# Antibody Fv mutations against UPF0122 protein J5718_00975

The target is UPF0122 protein J5718_00975 from a Lachnospiraceae bacterium.

Target sequence (residues unprefixed): MSTGNADEALKEIVELTRLYDVYGALLSEHKKEIFESYVLDNYSLAEIAEQVNLSRQGVRDIVKRCSKELQEAENKLGFLKKMDNVSEMVEKTLKKTDDIEIRGELREILSLLMT

Starting Fv (heavy chain H: and light chain L:, each numbered sequentially): VH: QVQLQESGPGLVKPSETLSLTCTVSGGSISGTNVLWGWIRQPPGKGLEWIGSINYEGSASYNPSLKSRVTISVDTSKNQFSLKMNSMTAADTAVYYCARFTFTRLSPSGRGTASHVDYWGQGTLVTVSS VL: QSALTQPPSVSGAPGQRVAISCTGSSANIGGGAGVHWYQQLPRTAPKLLIYGNTKRPSGVPDRFSGSQSGTSASLVITGLQPEDEADYFCQSLDVRKAAWVFGTGTKVTVL

Folding the sequences together gives this model.
């Protein structure tokens, strides 16, 4: 995860959640549990540290490493970027047609991309 | 139970800077996985997100307002604030401070439930010459 | 693109059912961001009514329900009561721009 965008707190949370949805299976089970508790479940660093018997900084370091692993997967594979590009193209195409059957098929494609 | 209260001037002259403060009580601003932010509502109109900040000072802004908005946090006072430059009559609105929270949509972790769980009372800011 | 689309108004008699639609895109409702609803009584701050598409916070009556499908969402009020006369806003998060988006708002009138 790039820290050069430190003045974009919402962007960071949103990006990590999206990366986790695609690449979370790449994280080790221990790191995955800690990452989920922090990013998805809204537990404090102190609460997680107590649960897993680590310091607050130790938990923060694990979250940072998970973020880096997820970002590196996206840098190499680009699945998130491709999914966004295709979704945008489908939505633009939807605006160009009134054919009910074609619009239905385009919406099905969007549904597959959202899963 | 967390409570949010806006404070600041109710009247601002055109071209001047609005400065508002939100005081958090009944809880700590240093909570994790929440954002603190500002939302405004012109009289009789809809809601517009202005920006948000975490307790470490990392902020995000509505792209349409970003060039003239600054949000800051002071954890020692349990407060966060809004500055908005170059005010015009179009900026007349009720300004709310708010707490934003993130939770899973399901146990499997799919999606982000990102909503406002606490609102301030709101403070009317009128921009008038 | 910056706002979620809602009907400007809906109305119903006491006891009736009203539904409020909220239409977005793959960048927000369809991007897995969830849809949340706020009730704003006259001259008051908004209040969280539904979060995470369907969940009610403590104290919200079960006559309020939410749902989401594709890039759209719906708030349904059954057993409409006079105190339900208010403005209702949907909200989601644009996951590509990392920006909060609110609906255009719907005034519910109880006849």
């Amino acid at each position: 995860m790039s820290t050069g965008n430190a003045d974009e707190a919402l962007k960071e949370i949103v990006e990590l959640t999206r990366l986790y949805d695609v690449y979370g299976a790449l994280l080790s089970e221990h790191k995955k549990e800690i990452f989920e508790s922090y990013v998805l479940d809204n537990y404090s660093l102190a609460e997680i540290a107590e649960q897993v018997n680590l310091s607050r900084q130790g938990v923060r370091d694990i979250v940072k490493r998970c973020s880096k692993e997820l970002q590196e997967a996206e840098n190499k594979l680009g699945f998130l970027k491709k999914m966004d590009n295709v979704s945008e193209m489908v939505e633009k195409t939807l605006k160009k047609t009134d054919d009910i059957e074609i619009r239905g098929e385009l919406r099905e494609i969007l549904s597959l991309l959202m899963t | 139970q967390v409570q949010l209260q806006e404070s600041g001037p109710g009247l601002v002259k055109p071209s001047e800077t609005l400065s508002l403060t939100c005081t958090v009580s009944g809880g700590s601003i240093s909570g994790t996985n929440v954002l603190w932010g500002w939302i405004r509502q012109p009289p009789g109109k809809g809601l517009e997100w202005i920006g948000s900040i975490n307790y470490e000072g990392s902020a995000s802004y509505n792209p349409s307002l970003k060039s003239r908005v600054t949000i800051s946090v002071d954890t020692s006072k349990n407060q966060f604030s809004l500055k908005m430059n170059s005010m015009t009559a179009a900026d007349t609105a009720v300004y709310y401070c708010a707490r934003f929270t993130f939770t899973r949509l399901s146990p499997s972790g799919r999606g982000t439930a990102s909503h406002v769980d606490y609102w301030g009372q709101g403070t009317l800011v009128t921009v008038s010459s | 693109q910056s706002a979620l689309t809602q009907p400007p108004s809906v109305s119903g008699a006491p006891g009736q059912r009203v539904a409020i639609s909220c239409t977005g895109s793959s960048a927000n409702i369809g991007g897995g961001a969830g849809v949340h609803w706020y009730q704003q009584l006259p001259r008051t701050a908004p209040k969280l009514l539904i979060y995470g598409n369907t969940k009610r916070p403590s104290g919200v009556p079960d006559r309020f329900s939410g749902s989401q499908s594709g890039t759209s969402a719906s708030l349904v009020i059954t057993g409409l009561q006079p105190e339900d006369e208010a403005d209702y806003f949907c909200q989601s998060l644009d996951v590509r721009k990392a920006a909060w988006v609110f609906g255009t708002g719907t005034k519910v009138t109880v006849l």

All structures and effects on binding described here come from computational models of the complex and assessments of their interfaces, not from measurement.

## Mutant 1: H:Arg110→Lys + L:Ser26→Met

Predicted affinity is higher than for the starting design, and this mutant becomes the baseline. In CDR-L1, L:Ser26 hydrogen-bonds to target Glu91. Methionine keeps the backbone hydrogen bond and packs against Ser87, Glu91, Leu110 and Met114. In CDR-H3, lysine, like arginine, only grazes Asp21. The new nonpolar packing is the likelier source of the gain, although neither mutation is tested alone.

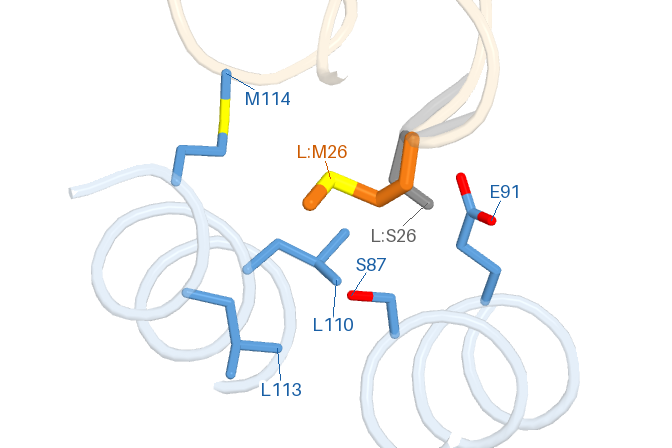
L:Ser26→Met near Ser87, Glu91, Leu110 and Met114, with the old side chain gray, the new one orange and target residues blue. Only one of the repeated predictions is pictured each time, with dashes for its possible hydrogen bonds; the text goes by what most predictions agree on, which may be fewer bonds.

## Mutant 2: H:Thr112→Ile

This mutation is predicted to boost binding and is carried forward. The CDR-H3 threonine packs against target Leu40 and hydrogen-bonds to its backbone, whereas isoleucine lies against the helical residues Val14 and Thr17. H:Leu35 also gains contact with Leu10, and H:Ser58 bonds to the backbone of Ala6 and Ala9, while H:Tyr55 loses Ser44. A hydrophobic side chain on this helix face appears to be worth more than the lost hydrogen bond.

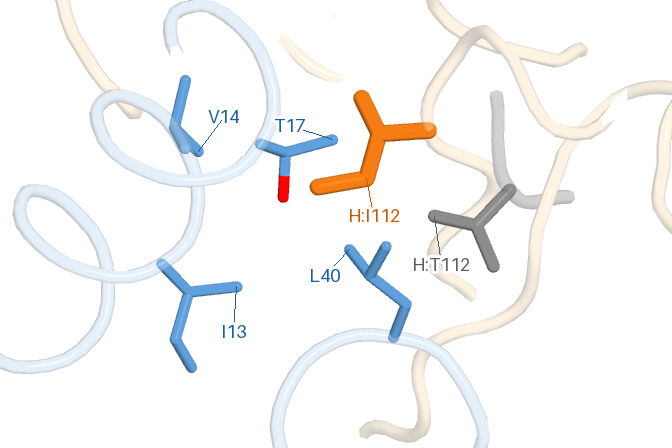
H:Thr112→Ile with target Ile13, Val14, Thr17 and Leu40.

## Mutant 3: L:Arg96→Gly + L:Ala98→Val

Computed binding goes down sharply, so the baseline stays. Both positions lie in CDR-L3. The arginine hydrogen-bonds to target Ser87, while glycine makes no lasting contact. Valine retains the alanine's contacts with Leu10 and Lys11 but loses Val14, and H:Trp49 comes away from Leu10. Removing a side chain and making the loop more flexible could explain the drop, but the two effects are not separated.

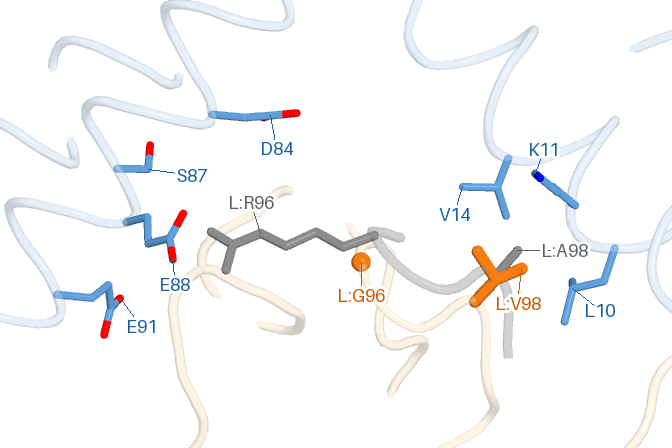
L:Arg96→Gly + L:Ala98→Val with target Leu10, Lys11, Val14 and Ser87.

## Mutant 4: H:Thr101→His + L:Leu93→Ser

The pair is predicted to bind much more weakly and is discarded. In the baseline, H:Thr101 of CDR-H3 hydrogen-bonds to target Asn42, and L:Leu93 of CDR-L3 packs against Leu10 and Val14. The mutant cannot be placed reliably on the target, so its contacts are unknown. Histidine may be too bulky, or serine too small and polar to replace the leucine.

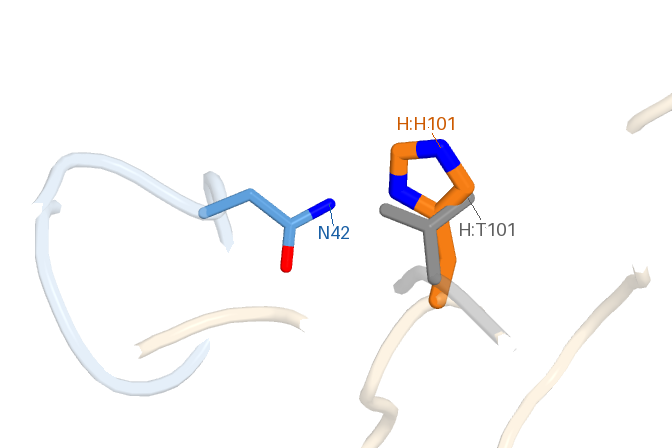
H:Thr101→His near target Asn42, with the mutant overlaid on the baseline pose.

## Mutant 5: H:Ile112→Val + L:Val95→Leu

Predicted affinity is essentially unchanged, and the baseline is retained. The shorter H:Val112 keeps target Thr17 but no longer reaches Val14. In CDR-L3, L:Leu95 keeps Val14 and gives up the valine's contact with Arg18. This helix face seems to tolerate modest exchanges among aliphatic side chains.

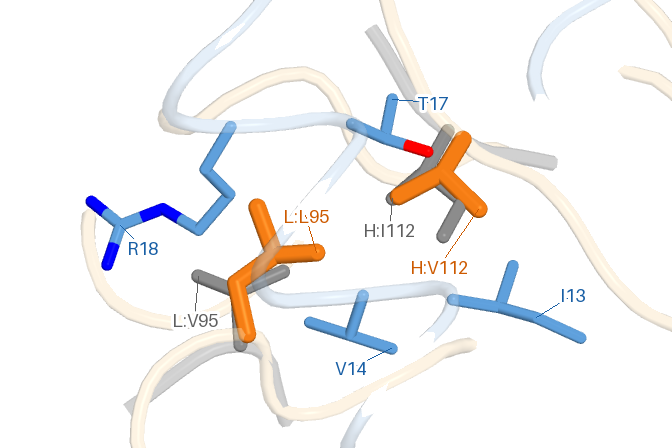
H:Ile112→Val + L:Val95→Leu with target Ile13, Val14, Thr17 and Arg18.

## Mutant 6: H:Tyr55→Lys + L:Met26→Pro

Computed binding stays about level, and neither mutation is kept. In CDR-H2, a tyrosine that only brushes target Arg60 becomes a lysine that forms a salt bridge with Glu47. Proline packs against Ser87, Glu88 and Glu91, but lacks the methionine's reach to Leu110 and Met114 and its backbone hydrogen bond. The pose shifts and the hydrogen bonds to Asn42 are rearranged, so gains and losses may cancel.

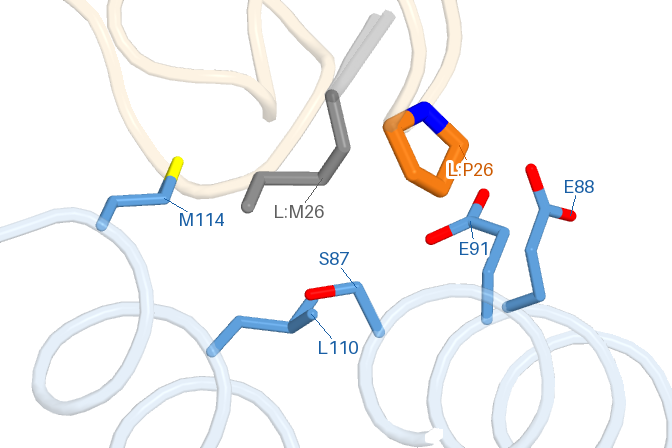
L:Met26→Pro with target Ser87, Glu88, Glu91, Leu110 and Met114.

## Mutant 7: H:Ser60→Tyr + L:Trp100→Tyr

This mutant is predicted to bind more tightly and becomes the baseline. H:Ser60 in CDR-H2 hydrogen-bonds to the backbone of target Leu10. Tyrosine instead packs across Glu8, Leu10 and Lys11, at the start of the helix. In CDR-L3, L:Tyr100 contacts Leu10 just as tryptophan does. L:Met26 gains Leu113, while L:Leu93 leaves Leu10 and CDR-H3 loses hydrogen bonds to Asn42. Broader packing at H:60 is a plausible cause, though the light-chain mutation may contribute.

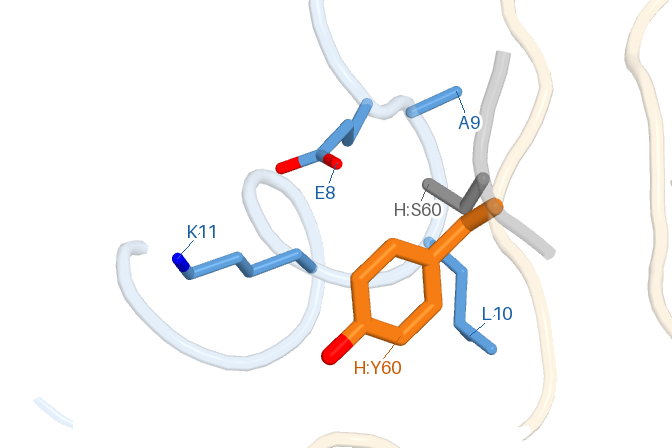
H:Ser60→Tyr with target Glu8, Ala9, Leu10 and Lys11.

## Mutant 8: H:Leu35→Phe

Predicted affinity barely moves, so leucine stays. This CDR-H1 residue packs against target Leu10, and the larger ring extends the contact to Ala9 and Ile13. L:Arg96 gains a salt bridge with Glu88, but H:Trp49 loses Leu10, and H:Asn54 and H:Ser58 stop packing against Ala9. The added bulk appears to replace its neighbors' contacts rather than add to them.

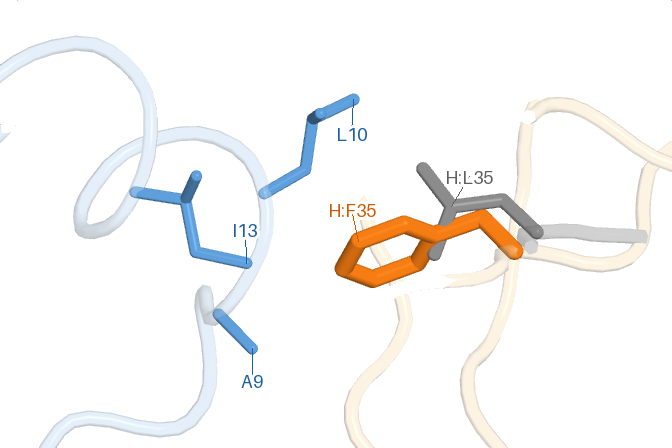
H:Leu35→Phe with target Ala9, Leu10 and Ile13.

## Mutant 9: H:Phe102→Leu

There is little change in computed binding, and the mutation is not adopted. The CDR-H3 phenylalanine packs against target Leu10 and Ile13, whereas leucine makes a backbone hydrogen bond to Asn42. As in mutant 8, packing on Ala9 and Leu10 thins elsewhere and L:Arg96 pairs with Glu88. The new polar contacts may compensate for the missing ring.

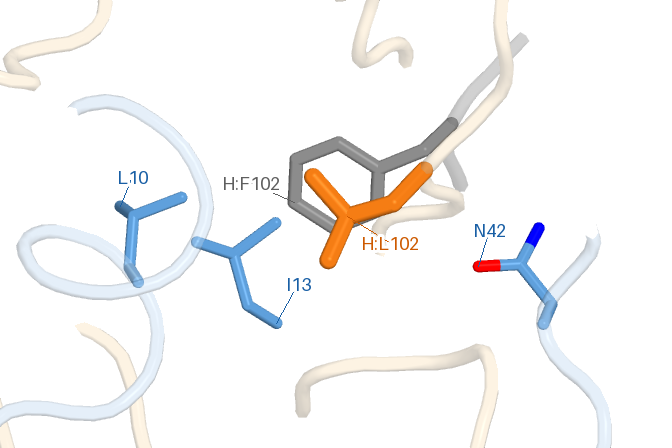
H:Phe102→Leu with target Leu10, Ile13 and Asn42.

## Mutant 10: H:Gly111→Asp + L:Arg96→Gln

These mutations are predicted to diminish binding greatly and are rejected. The backbone of H:Gly111 in CDR-H3 hydrogen-bonds to target Asp21, and L:Arg96 now packs against Asp84 and forms a salt bridge with it. Modelling yields no dependable arrangement for the mutant. Aspartate would bring a like charge close to Asp21, and glutamine cannot form the salt bridge, so either could be responsible.

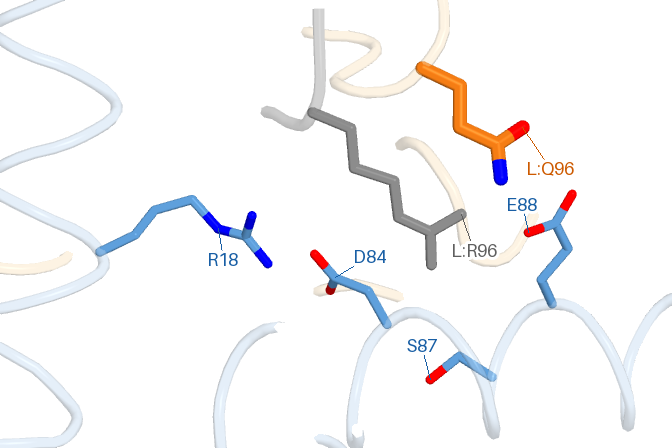
L:Arg96→Gln near target Arg18, Asp84, Ser87 and Glu88, with the mutant overlaid on the baseline pose.

## Mutant 11: H:Ser52→Ile + L:Gly30→Ala

Predicted affinity is far lower, and the baseline stands. Before and after mutation, H:52 in CDR-H2 only skims target Leu10, and L:30 in CDR-L1 only skims Met114, so their direct contacts do not explain the result. Elsewhere, H:Leu35 and H:Trp49 lose Leu10, and H:Asn33 stops packing against Asn42. Enlarging these small residues may disturb the way the loops sit.

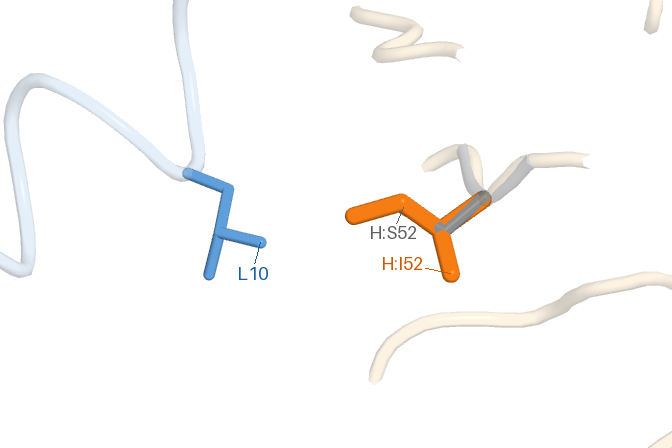
H:Ser52→Ile near target Leu10, with the baseline binder overlaid on the mutant pose.

## Mutant 12: L:Arg96→Ile + L:Ala98→Val

Computed binding is comparable to that of the baseline, which remains in place. Isoleucine loses the salt bridge but still packs against target Asp84. L:Val98 adds Leu10 to the alanine's contacts with Lys11 and Val14, and L:Val95 gains Val14. The salt bridge thus seems dispensable, at least with this extra packing. The result also points to glycine as the likelier problem in mutant 3, although that baseline differs.

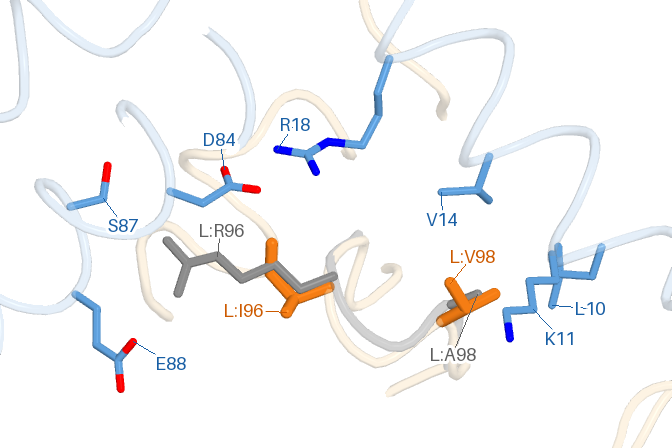
L:Arg96→Ile + L:Ala98→Val with target Leu10, Lys11, Val14 and Asp84.

## Mutant 13: H:Glu56→Ser

The mutation has no appreciable effect on predicted affinity and is not retained. This CDR-H2 glutamate makes only glancing contact with Met1 and Gly4 at the target's N-terminus, and serine makes no persistent contact. The position appears peripheral in this pose.

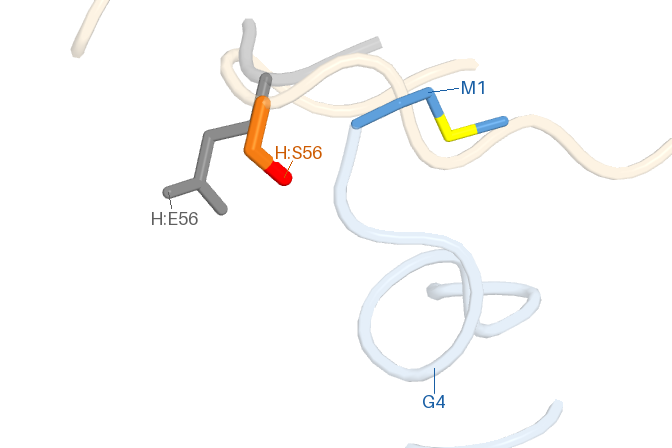
H:Glu56→Ser with target Met1 and Gly4.

## Mutant 14: L:Leu93→Lys

Computed binding goes down steeply, so leucine is kept. It only lightly touches target Val14 in the baseline, yet the lysine mutant has no well-defined bound position. Lost contact alone does not account for this. Together with the serine in mutant 4, it suggests that L:93 needs a nonpolar side chain, perhaps to support CDR-L3 beside the hydrophobic helix face.

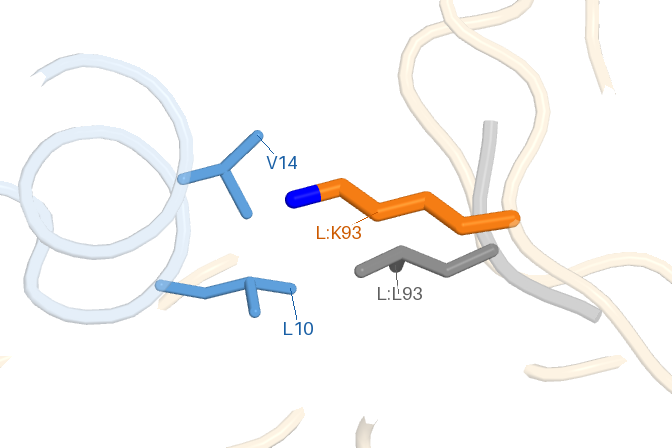
L:Leu93→Lys near target Leu10 and Val14, with the mutant overlaid on the baseline pose.

## Mutant 15: H:Tyr60→Phe + H:Ile112→Tyr

The combination is predicted to bind far more weakly and is set aside. In the baseline, H:Tyr60 covers target Glu8, Leu10 and Lys11, while H:Ile112 rests on Ile13, Val14 and Thr17. The mutant's placement is too uncertain to assign contacts. Phenylalanine removes only a hydroxyl group, so crowding by a ring at H:112 is the more likely cause, though this is not isolated.

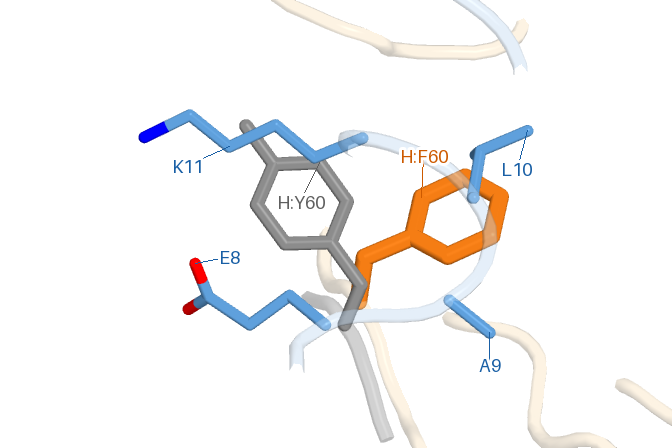
H:Tyr60→Phe near target Glu8, Leu10 and Lys11, with the mutant overlaid on the baseline pose.

## Mutant 16: H:Ile112→Asn + L:Arg96→Tyr

Predicted affinity is much lower, and both mutations are dropped. They replace the isoleucine lying on target Ile13, Val14 and Thr17 and the arginine paired with Asp84, and no trustworthy model of the complex results. A polar amide would suit the largely nonpolar patch poorly. Tyrosine may also fit badly at L:96, although mutant 12 suggests that losing the charge can be tolerated.

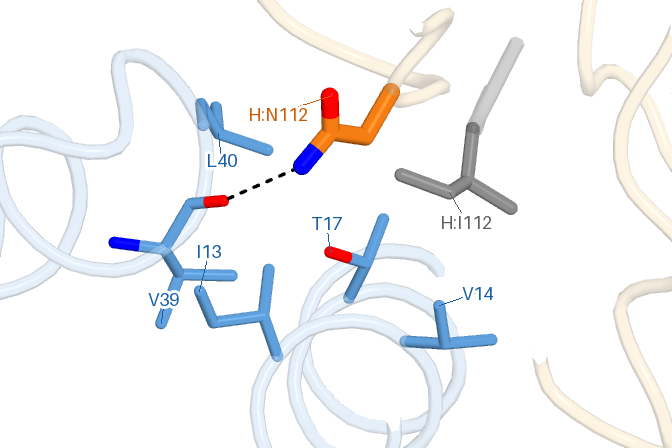
H:Ile112→Asn with target Ile13, Val14, Thr17, Val39 and Leu40.

## Mutant 17: H:Leu35→Ile + H:Tyr60→Lys

Computed binding holds roughly steady, leaving the baseline unchanged. Isoleucine preserves the contact with target Leu10, and lysine packs against Glu8, Leu10 and Lys11 as tyrosine does. Its long aliphatic stem seems able to stand in for the ring, suggesting that reach matters more than aromaticity at H:60.

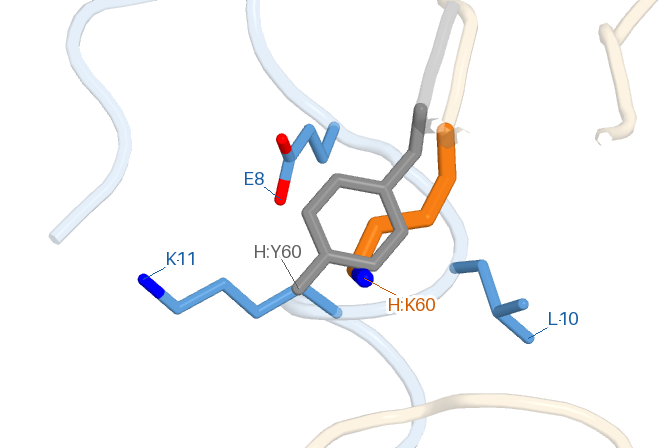
H:Tyr60→Lys with target Glu8, Leu10 and Lys11.

## Final design and target preferences

Mutant 7 is the best design overall. It carries H:Ser60→Tyr + H:Arg110→Lys + H:Thr112→Ile + L:Ser26→Met + L:Trp100→Tyr, has a confidently modelled interface, and is predicted to bind much more tightly than the starting Fv.

Final sequence: VH: QVQLQESGPGLVKPSETLSLTCTVSGGSISGTNVLWGWIRQPPGKGLEWIGSINYEGSAYYNPSLKSRVTISVDTSKNQFSLKMNSMTAADTAVYYCARFTFTRLSPSGKGIASHVDYWGQGTLVTVSS VL: QSALTQPPSVSGAPGQRVAISCTGSMANIGGGAGVHWYQQLPRTAPKLLIYGNTKRPSGVPDRFSGSQSGTSASLVITGLQPEDEADYFCQSLDVRKAAYVFGTGTKVTVL

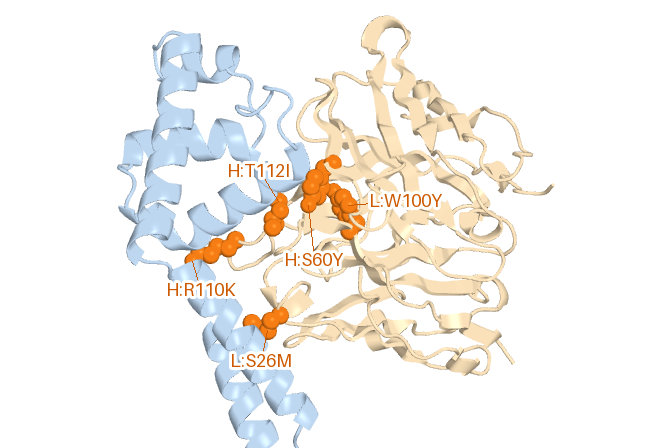
The final complex, with the target pale blue, the binder pale orange and side chains that differ from the start shown as orange spheres.

The predictions favor nonpolar coverage of the target helix bearing Leu10, Ile13, Val14 and Thr17. H:Leu35, H:Trp49, H:Phe102 and L:Tyr100 surround Leu10, and some conservative exchanges there are tolerated. The clearest single gain comes from a branched aliphatic residue at H:112. A long side chain at H:60 suits Glu8, Leu10 and Lys11, while methionine at L:26 reaches a second patch formed by Leu110, Leu113 and Met114, though neither contribution is isolated.

Around this core, the modelled interface pairs basic binder residues with acidic target residues: H:Lys66 with Glu8, H:Arg104 with Asp21 and L:Arg96 with Asp84. At L:96, isoleucine can also serve when accompanied by L:Val98.

The predictions argue most directly against lysine at L:93. On evidence from double mutants only, they also disfavor serine there, tyrosine or asparagine at H:112, histidine at H:101, aspartate at H:111, glycine, glutamine or tyrosine at L:96, and enlarging H:Ser52 and L:Gly30 together.